Interviewer: The target is a DUF695 domain-containing protein from a Candidatus Lokiarchaeota archaeon, possibly a single domain of it.

Target: MDKHILDYFNGKLYHKETIKNWQLPPFLEEQLGLDEYEYFFFTTSTEKEKHGNNHIHISLFPIKYDLVYLLEVETSTILPKLLHESLNLIKQAGKDIITSTGFCSSENLCYFGIFFSSKNVEQFDNLLDQIKKLENVHDALVFQYSCEGCKQI

Starting 67-residue minibinder: DLIFRFTFDIDNGKGTLVVFDADTGEKLAEADFDYDFEDDDLEIPYYIEDEDGNLIERTLNFRSSNN

Structure prediction before any mutation:
Amino acid sequence: MDKHILDYFNGKLYHKETIKNWQLPPFLEEQLGLDEYEYFFFTTSTEKEKHGNNHIHISLFPIKYDLVYLLEVETSTILPKLLHESLNLIKQAGKDIITSTGFCSSENLCYFGIFFSSKNVEQFDNLLDQIKKLENVHDALVFQYSCEGCKQI
Amino acid sequence: DLIFRFTFDIDNGKGTLVVFDADTGEKLAEADFDYDFEDDDLEIPYYIEDEDGNLIERTLNFRSSNN
């Protein structure tokens, strides 16, 4: 099992009340739509500069539901056509796309990560079967992110 | 050893490549590219410094399998 991929696809879902407790400047709260959206998906990436300085890219995505999933697609070739077909299958399943990234640890070992939101808890067996039929796909899996501050029920 | 990170803007056919040193995690290169969902290949040129500080052009290549 290659746990390295999950480190590149980190994220966490927050209820809006948790974000409010961060006490962001009011203009940022307004731009995020804290009055419009109940949940926010938080992602980070860190970049080291040559001189040891670091900076962190932070993204917050407003979403309607308290469920976020990652579709991780393992492939030998990271092609736009494969991304397009994967996005279409997720949309055909009625899911909202949040964002997408990709990583290659070598020219022959790559992963697409597609983040999407679902209204209901699902197993996605049918989606995964369809993804695995696509050309150049070696494997696929779905991961569910945890939600902090979300109602247990 | 290198790690390649891709961000795809699916609405406008543009992407960003960031190249990292796999051992240190340092960013070594950055490049923007265009793509088309109908393409069966992807070629992304990028520039990386050698040990002497010279920029060397590299190209990341992906192709569809016909087999």

How does the binder sit?

Designer: Its first strand pairs with a target strand, Phe4 and Phe6 making backbone hydrogen bonds to the target's Cys104 and Gly102. Binder Phe8, Ile10, Phe37 and Phe62 cover a largely hydrophobic patch that includes target Ile78, Leu83 and Leu87, while binder Arg5 and Lys27 form salt bridges with target Glu47. All structures and binding outcomes here are computational predictions, presumably sensible guesses but not measured results.

Interviewer: The first step combines R5Y, T7A, K27Q and L42I. What happens?

Designer: The variant is far less likely to bind, by the model, which cannot place it reliably. Binder Arg5 and Lys27 lose the charges that paired with the target's Glu47 and Glu49. That may matter, but no mutation is isolated.

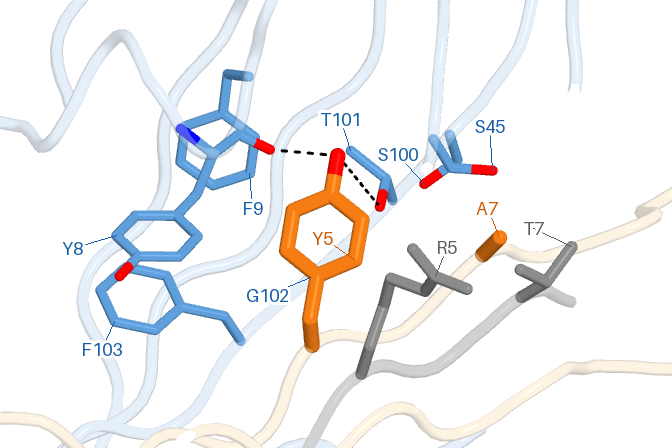
R5Y and T7A near target Ser45, Thr101 and Phe103, with old side chains gray, new ones orange and target residues blue. These views use one predicted model apiece and draw its polar contacts as dashes; some don't hold up in repeat predictions, and the text doesn't count them.

Interviewer: What about E26D, in a binder loop?

Designer: It is predicted to be neutral. Glu26 only grazes target Lys48, Glu49 and Lys50, and the shorter aspartate keeps the charge and still brushes Lys48. The starting design remains the running best.

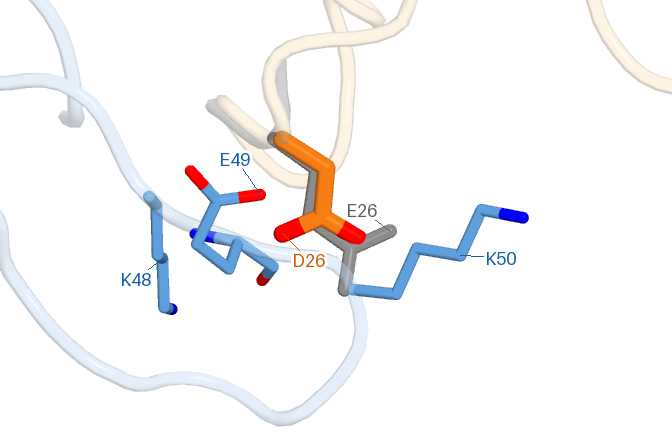
E26D beside target Lys48, Glu49 and Lys50.

Interviewer: And F6Y, D36T, R63P and S65A together?

Designer: They are computed to be unfavorable, with no dependable pose. Tyrosine adds a hydroxyl where binder Phe6 meets target Ile78 and Cys104, and proline restricts the backbone where Arg63 bonds to target Thr77. Either could contribute.

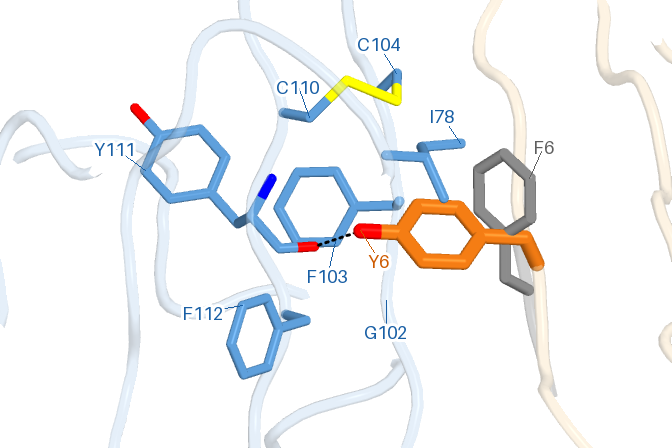
F6Y near target Ile78, Gly102 and Cys104.

Interviewer: How do F6M, E26D, K27F and F62L fare?

Designer: Predicted affinity falls. Binder Met6 loses target Ile78, Leu62 keeps only Cys104 of its packing partners, and Phe27 cannot form salt bridges. Thinner packing and lost charge pairing may outweigh the contacts gained elsewhere.

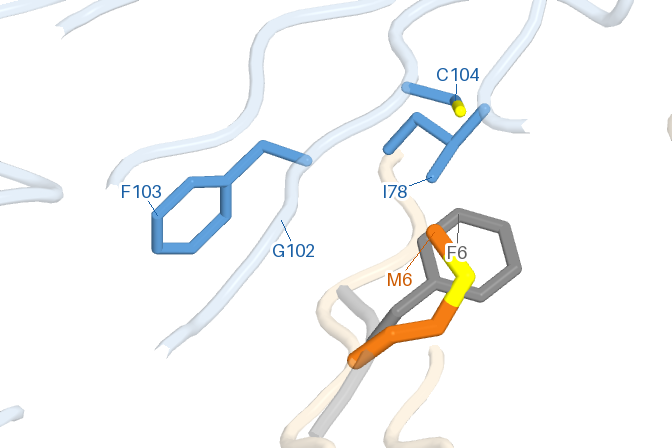
F6M with target Ile78, Gly102 and Cys104.

Interviewer: What does S64Q do, near the binder's tail?

Designer: Predicted affinity holds steady. Glutamine keeps serine's hydrogen bond to target Glu135 and adds packing against it and Leu79, without evident benefit.

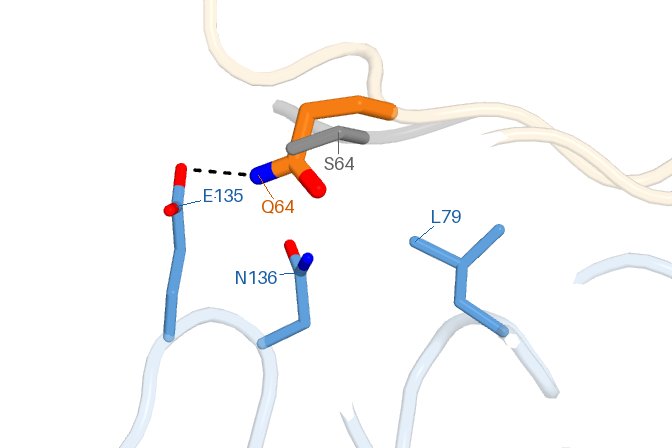
S64Q near target Leu79 and Glu135.

Interviewer: And E49D, on the binder's fourth strand?

Designer: The design is about as likely to bind, by the model. The shorter acid gives up the salt bridge to target Lys50, so that pair seems dispensable.

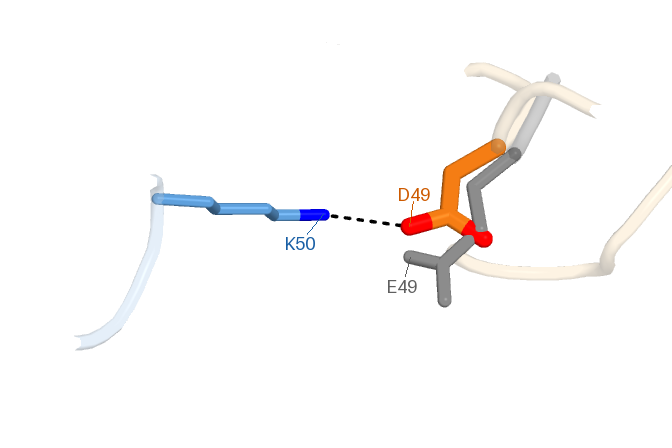
E49D opposite target Lys50.

Interviewer: What comes of S65N?

Designer: It is computed to be neutral. This tail position stays peripheral, skimming target Ser76 and Asn136 instead of Glu135 and Asn136. Binder Glu30 also ends up near the like-charged target Glu47.

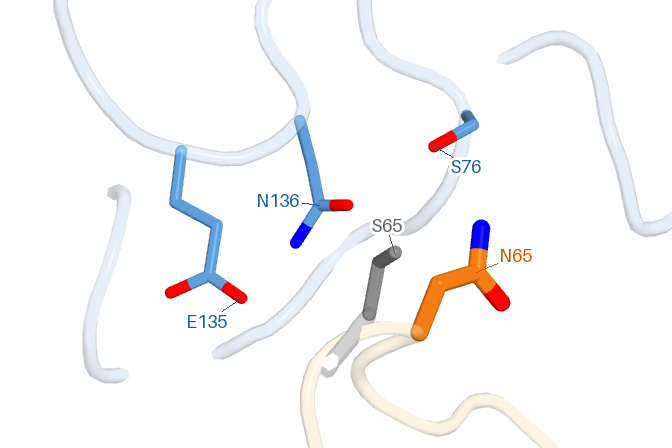
S65N near target Ser76, Glu135 and Asn136.

Interviewer: And F6L, in the pairing strand?

Designer: Predicted binding is essentially unchanged. Leucine loses packing against target Gly102 and Cys104 but retains Ile78 and the backbone bond to Gly102, so a ring appears optional here. The starting design is still the running best.

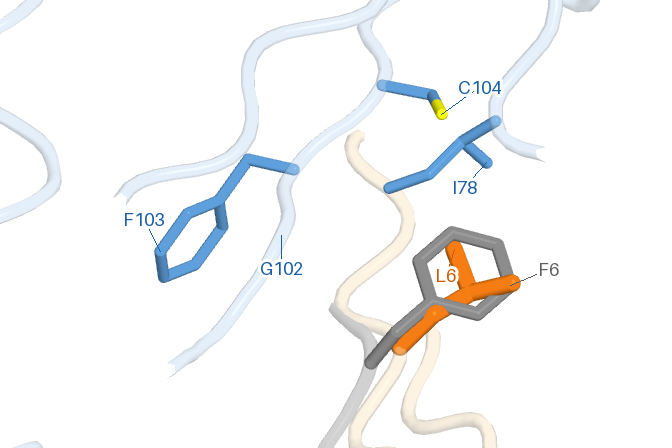
F6L with target Ile78, Gly102 and Cys104.

Interviewer: What about I10L, in the loop after that strand?

Designer: It is predicted to improve binding and joins the running best. Isoleucine rests on target Leu87; leucine, branching farther from the backbone, also reaches Thr99 and Ser100. Binder Phe37 trades target Pro80 for Leu87, while binder Asp39 picks up Pro80 and a backbone bond to Lys81. The neighboring surfaces probably fit together better.

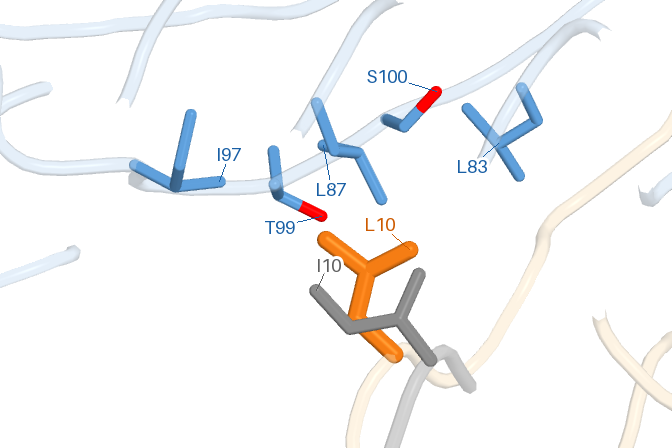
I10L among target Leu87, Thr99 and Ser100.

Interviewer: How does L42Y, on the fourth strand, compare?

Designer: It is predicted to be deleterious. Leucine sits on target Pro80, and tyrosine adds packing against Ile78 and Leu79 and a hydrogen bond to Ile78's backbone. But binder Asp39 loses its hold on Pro80 and Lys81, perhaps displaced by the bulkier ring.

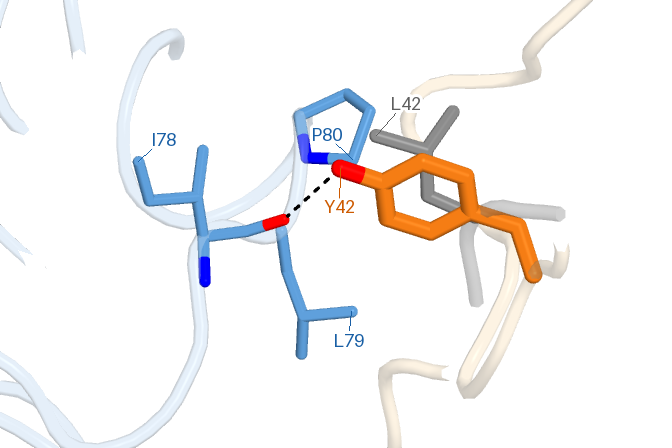
L42Y against target Ile78, Leu79 and Pro80.

Interviewer: Suppose F4E, F6N, F37H and F62V come together?

Designer: Predicted affinity falls steeply, and no trustworthy pose emerges. Phenylalanines covering the target's Cys104, Leu83 and Leu87 become polar or smaller, probably stripping away much of the hydrophobic interface. Their individual shares are unknown.

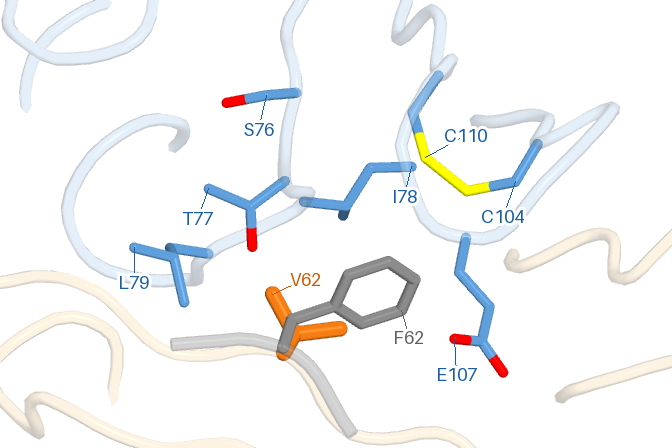
F62V, laid onto the earlier design's pose, near target Thr77, Cys104 and Cys110.

Interviewer: And F4M, R5K, E38K and L42M?

Designer: That set is predicted to impair binding. Binder Lys5 bonds to target Ser45 but lacks arginine's salt bridge to Glu47 and packing on Phe103, while Lys38 loses a faint touch with His84. Both methionines keep their contacts and add more. Position 5 is a suspect, though it is not isolated.

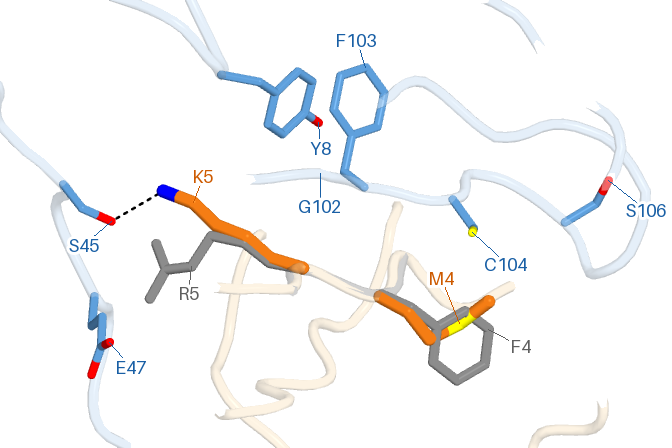
F4M and R5K near target Ser45, Glu47, Phe103 and Cys104.

Interviewer: What about F62M, on the fifth strand?

Designer: The model finds binding about equally likely. Methionine keeps target Thr77 and Cys104 and exchanges Cys110 for Ile78, so a long, flexible hydrophobe can apparently stand in for the ring. The running best keeps phenylalanine.

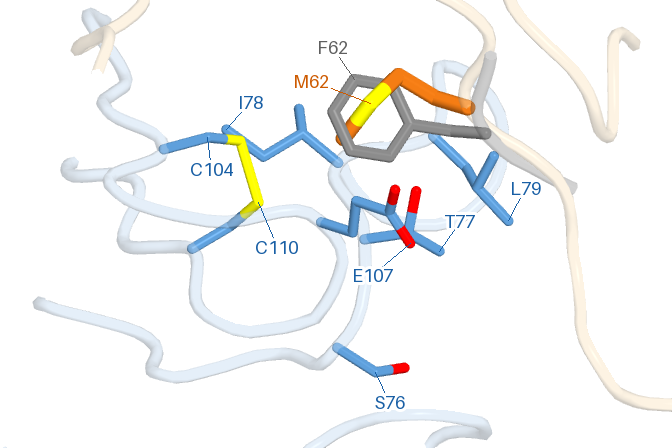
F62M among target Thr77, Ile78, Cys104 and Cys110.

Interviewer: And I3Q, early in the first strand?

Designer: It is computed to be favorable and is carried forward. Isoleucine leans on target Tyr8, whereas glutamine lies against Phe103 and Ser105 on the partner strand. Binder Phe8 gains a backbone bond to target Ser100 and packing on Thr101, and binder Phe4 reaches Glu107. Longer strand pairing may explain the gain.

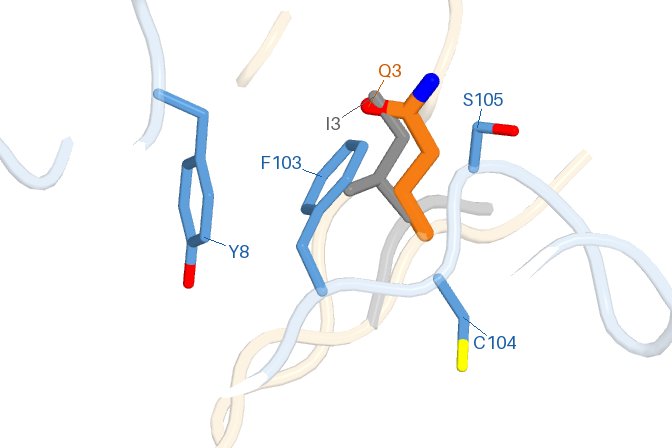
I3Q near target Tyr8, Phe103 and Ser105.

Interviewer: What does E26F bring?

Designer: Predicted affinity stays level, so it is not kept. Glutamate now rests on target Lys50, and phenylalanine spreads across Lys48 and Glu49 too. Covering this charged loop seems to earn little.

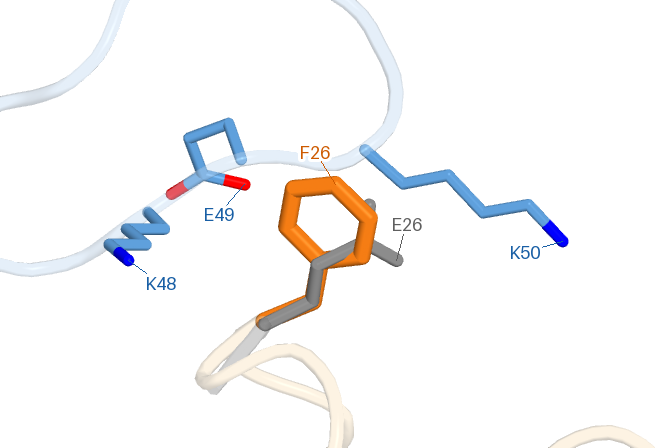
E26F beside target Lys48, Glu49 and Lys50.

Interviewer: How about F8V, E26D, D40F and S64V?

Designer: They are predicted to be strongly deleterious, leaving the pose uncertain. Valine is probably too short to replace binder Phe8 against target Ile78, Leu83, Thr101 and Phe112. Val64 also lacks serine's hydroxyl for bonding to target Glu135, and Phe40 adds bulk near Lys81, so the cause remains open.

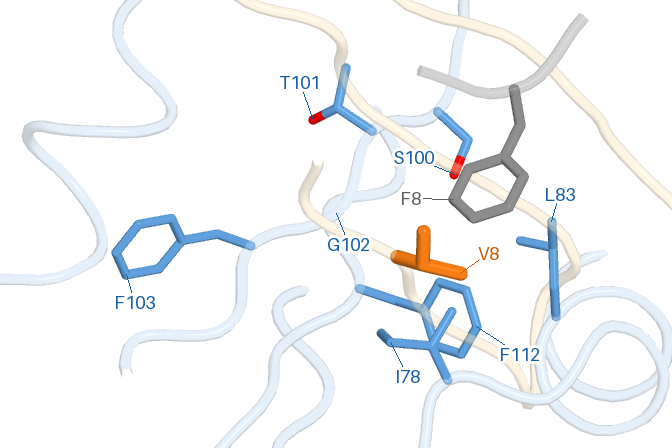
F8V, laid onto the earlier design's pose, near target Ile78, Leu83 and Phe112.

Interviewer: And F4Y, E26F, Y35F and R63S?

Designer: This variant is more likely to bind, by the model, and becomes the running best. Binder Tyr4 keeps phenylalanine's contacts, and its hydroxyl allows a hydrogen bond to target Glu107. Phe26 again covers the charged loop, Phe35 still meets target Pro80, and Ser63 preserves the backbone bond to Thr77. The new bond is a plausible contributor, but only E26F has a step to itself, where it is predicted to be neutral.

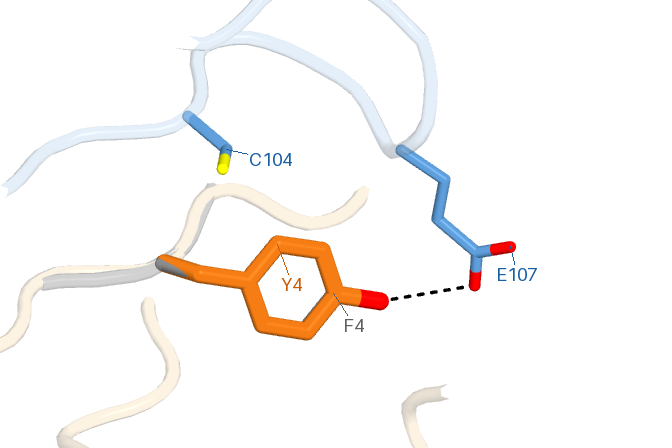
F4Y with target Cys104 and Glu107.

Interviewer: What happens with T7N, in the first strand?

Designer: It is predicted to be neutral and is left out. Threonine and asparagine, both small and polar, make only glancing contact with target Ser100 and Thr101.

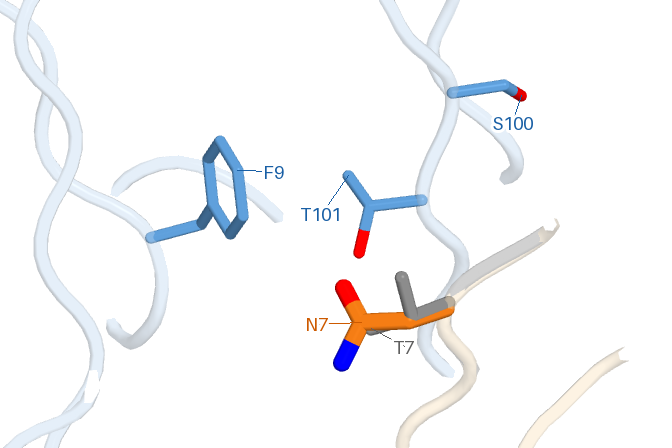
T7N near target Ser100 and Thr101.

Interviewer: Which design is best overall?

Designer: The one carrying I3Q, F4Y, I10L, E26F, Y35F and R63S. It is far more likely to bind than the start, by the model, and its interface is predicted with confidence.

Final design: DLQYRFTFDLDNGKGTLVVFDADTGFKLAEADFDFDFEDDDLEIPYYIEDEDGNLIERTLNFSSSNN

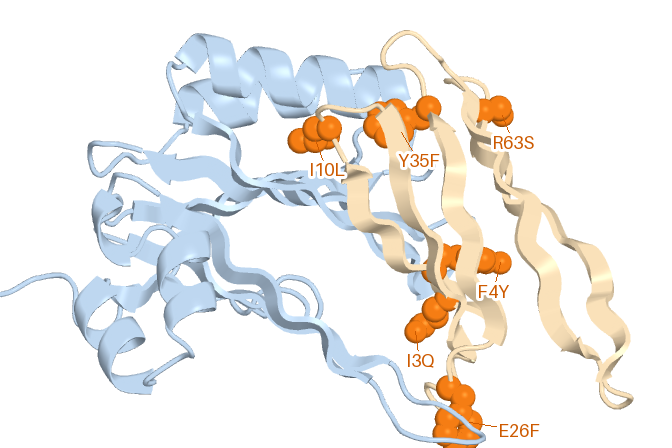
The final complex, with the target pale blue, the binder pale orange and side chains that differ from the start as orange spheres.

Interviewer: So what does this target want from a binder?

Designer: The predictions favor a strand whose positions 4, 6 and 8 pair with target Cys104, Gly102 and Ser100, with glutamine at 3 and leucine at 10 flanking them. Around it they favor hydrophobic cover: phenylalanine or leucine at 6, phenylalanine or methionine at 62, and leucine rather than tyrosine at 42. The best design also has phenylalanines at 8 and 37 over target Leu83, tyrosine at 4 reaching Glu107, Lys27 pairing with Glu47 and Glu49, and Arg5, now bonded to Thr46's backbone, though none of these is isolated.

Binder positions 7, 26, 49, 64 and 65 tolerate the single mutations tried. The predictions disfavor combinations that shrink the central hydrophobic side chains, make them polar or remove the positive charges facing target Glu47. They also disfavor extra bulk that gains contacts at a neighbor's expense.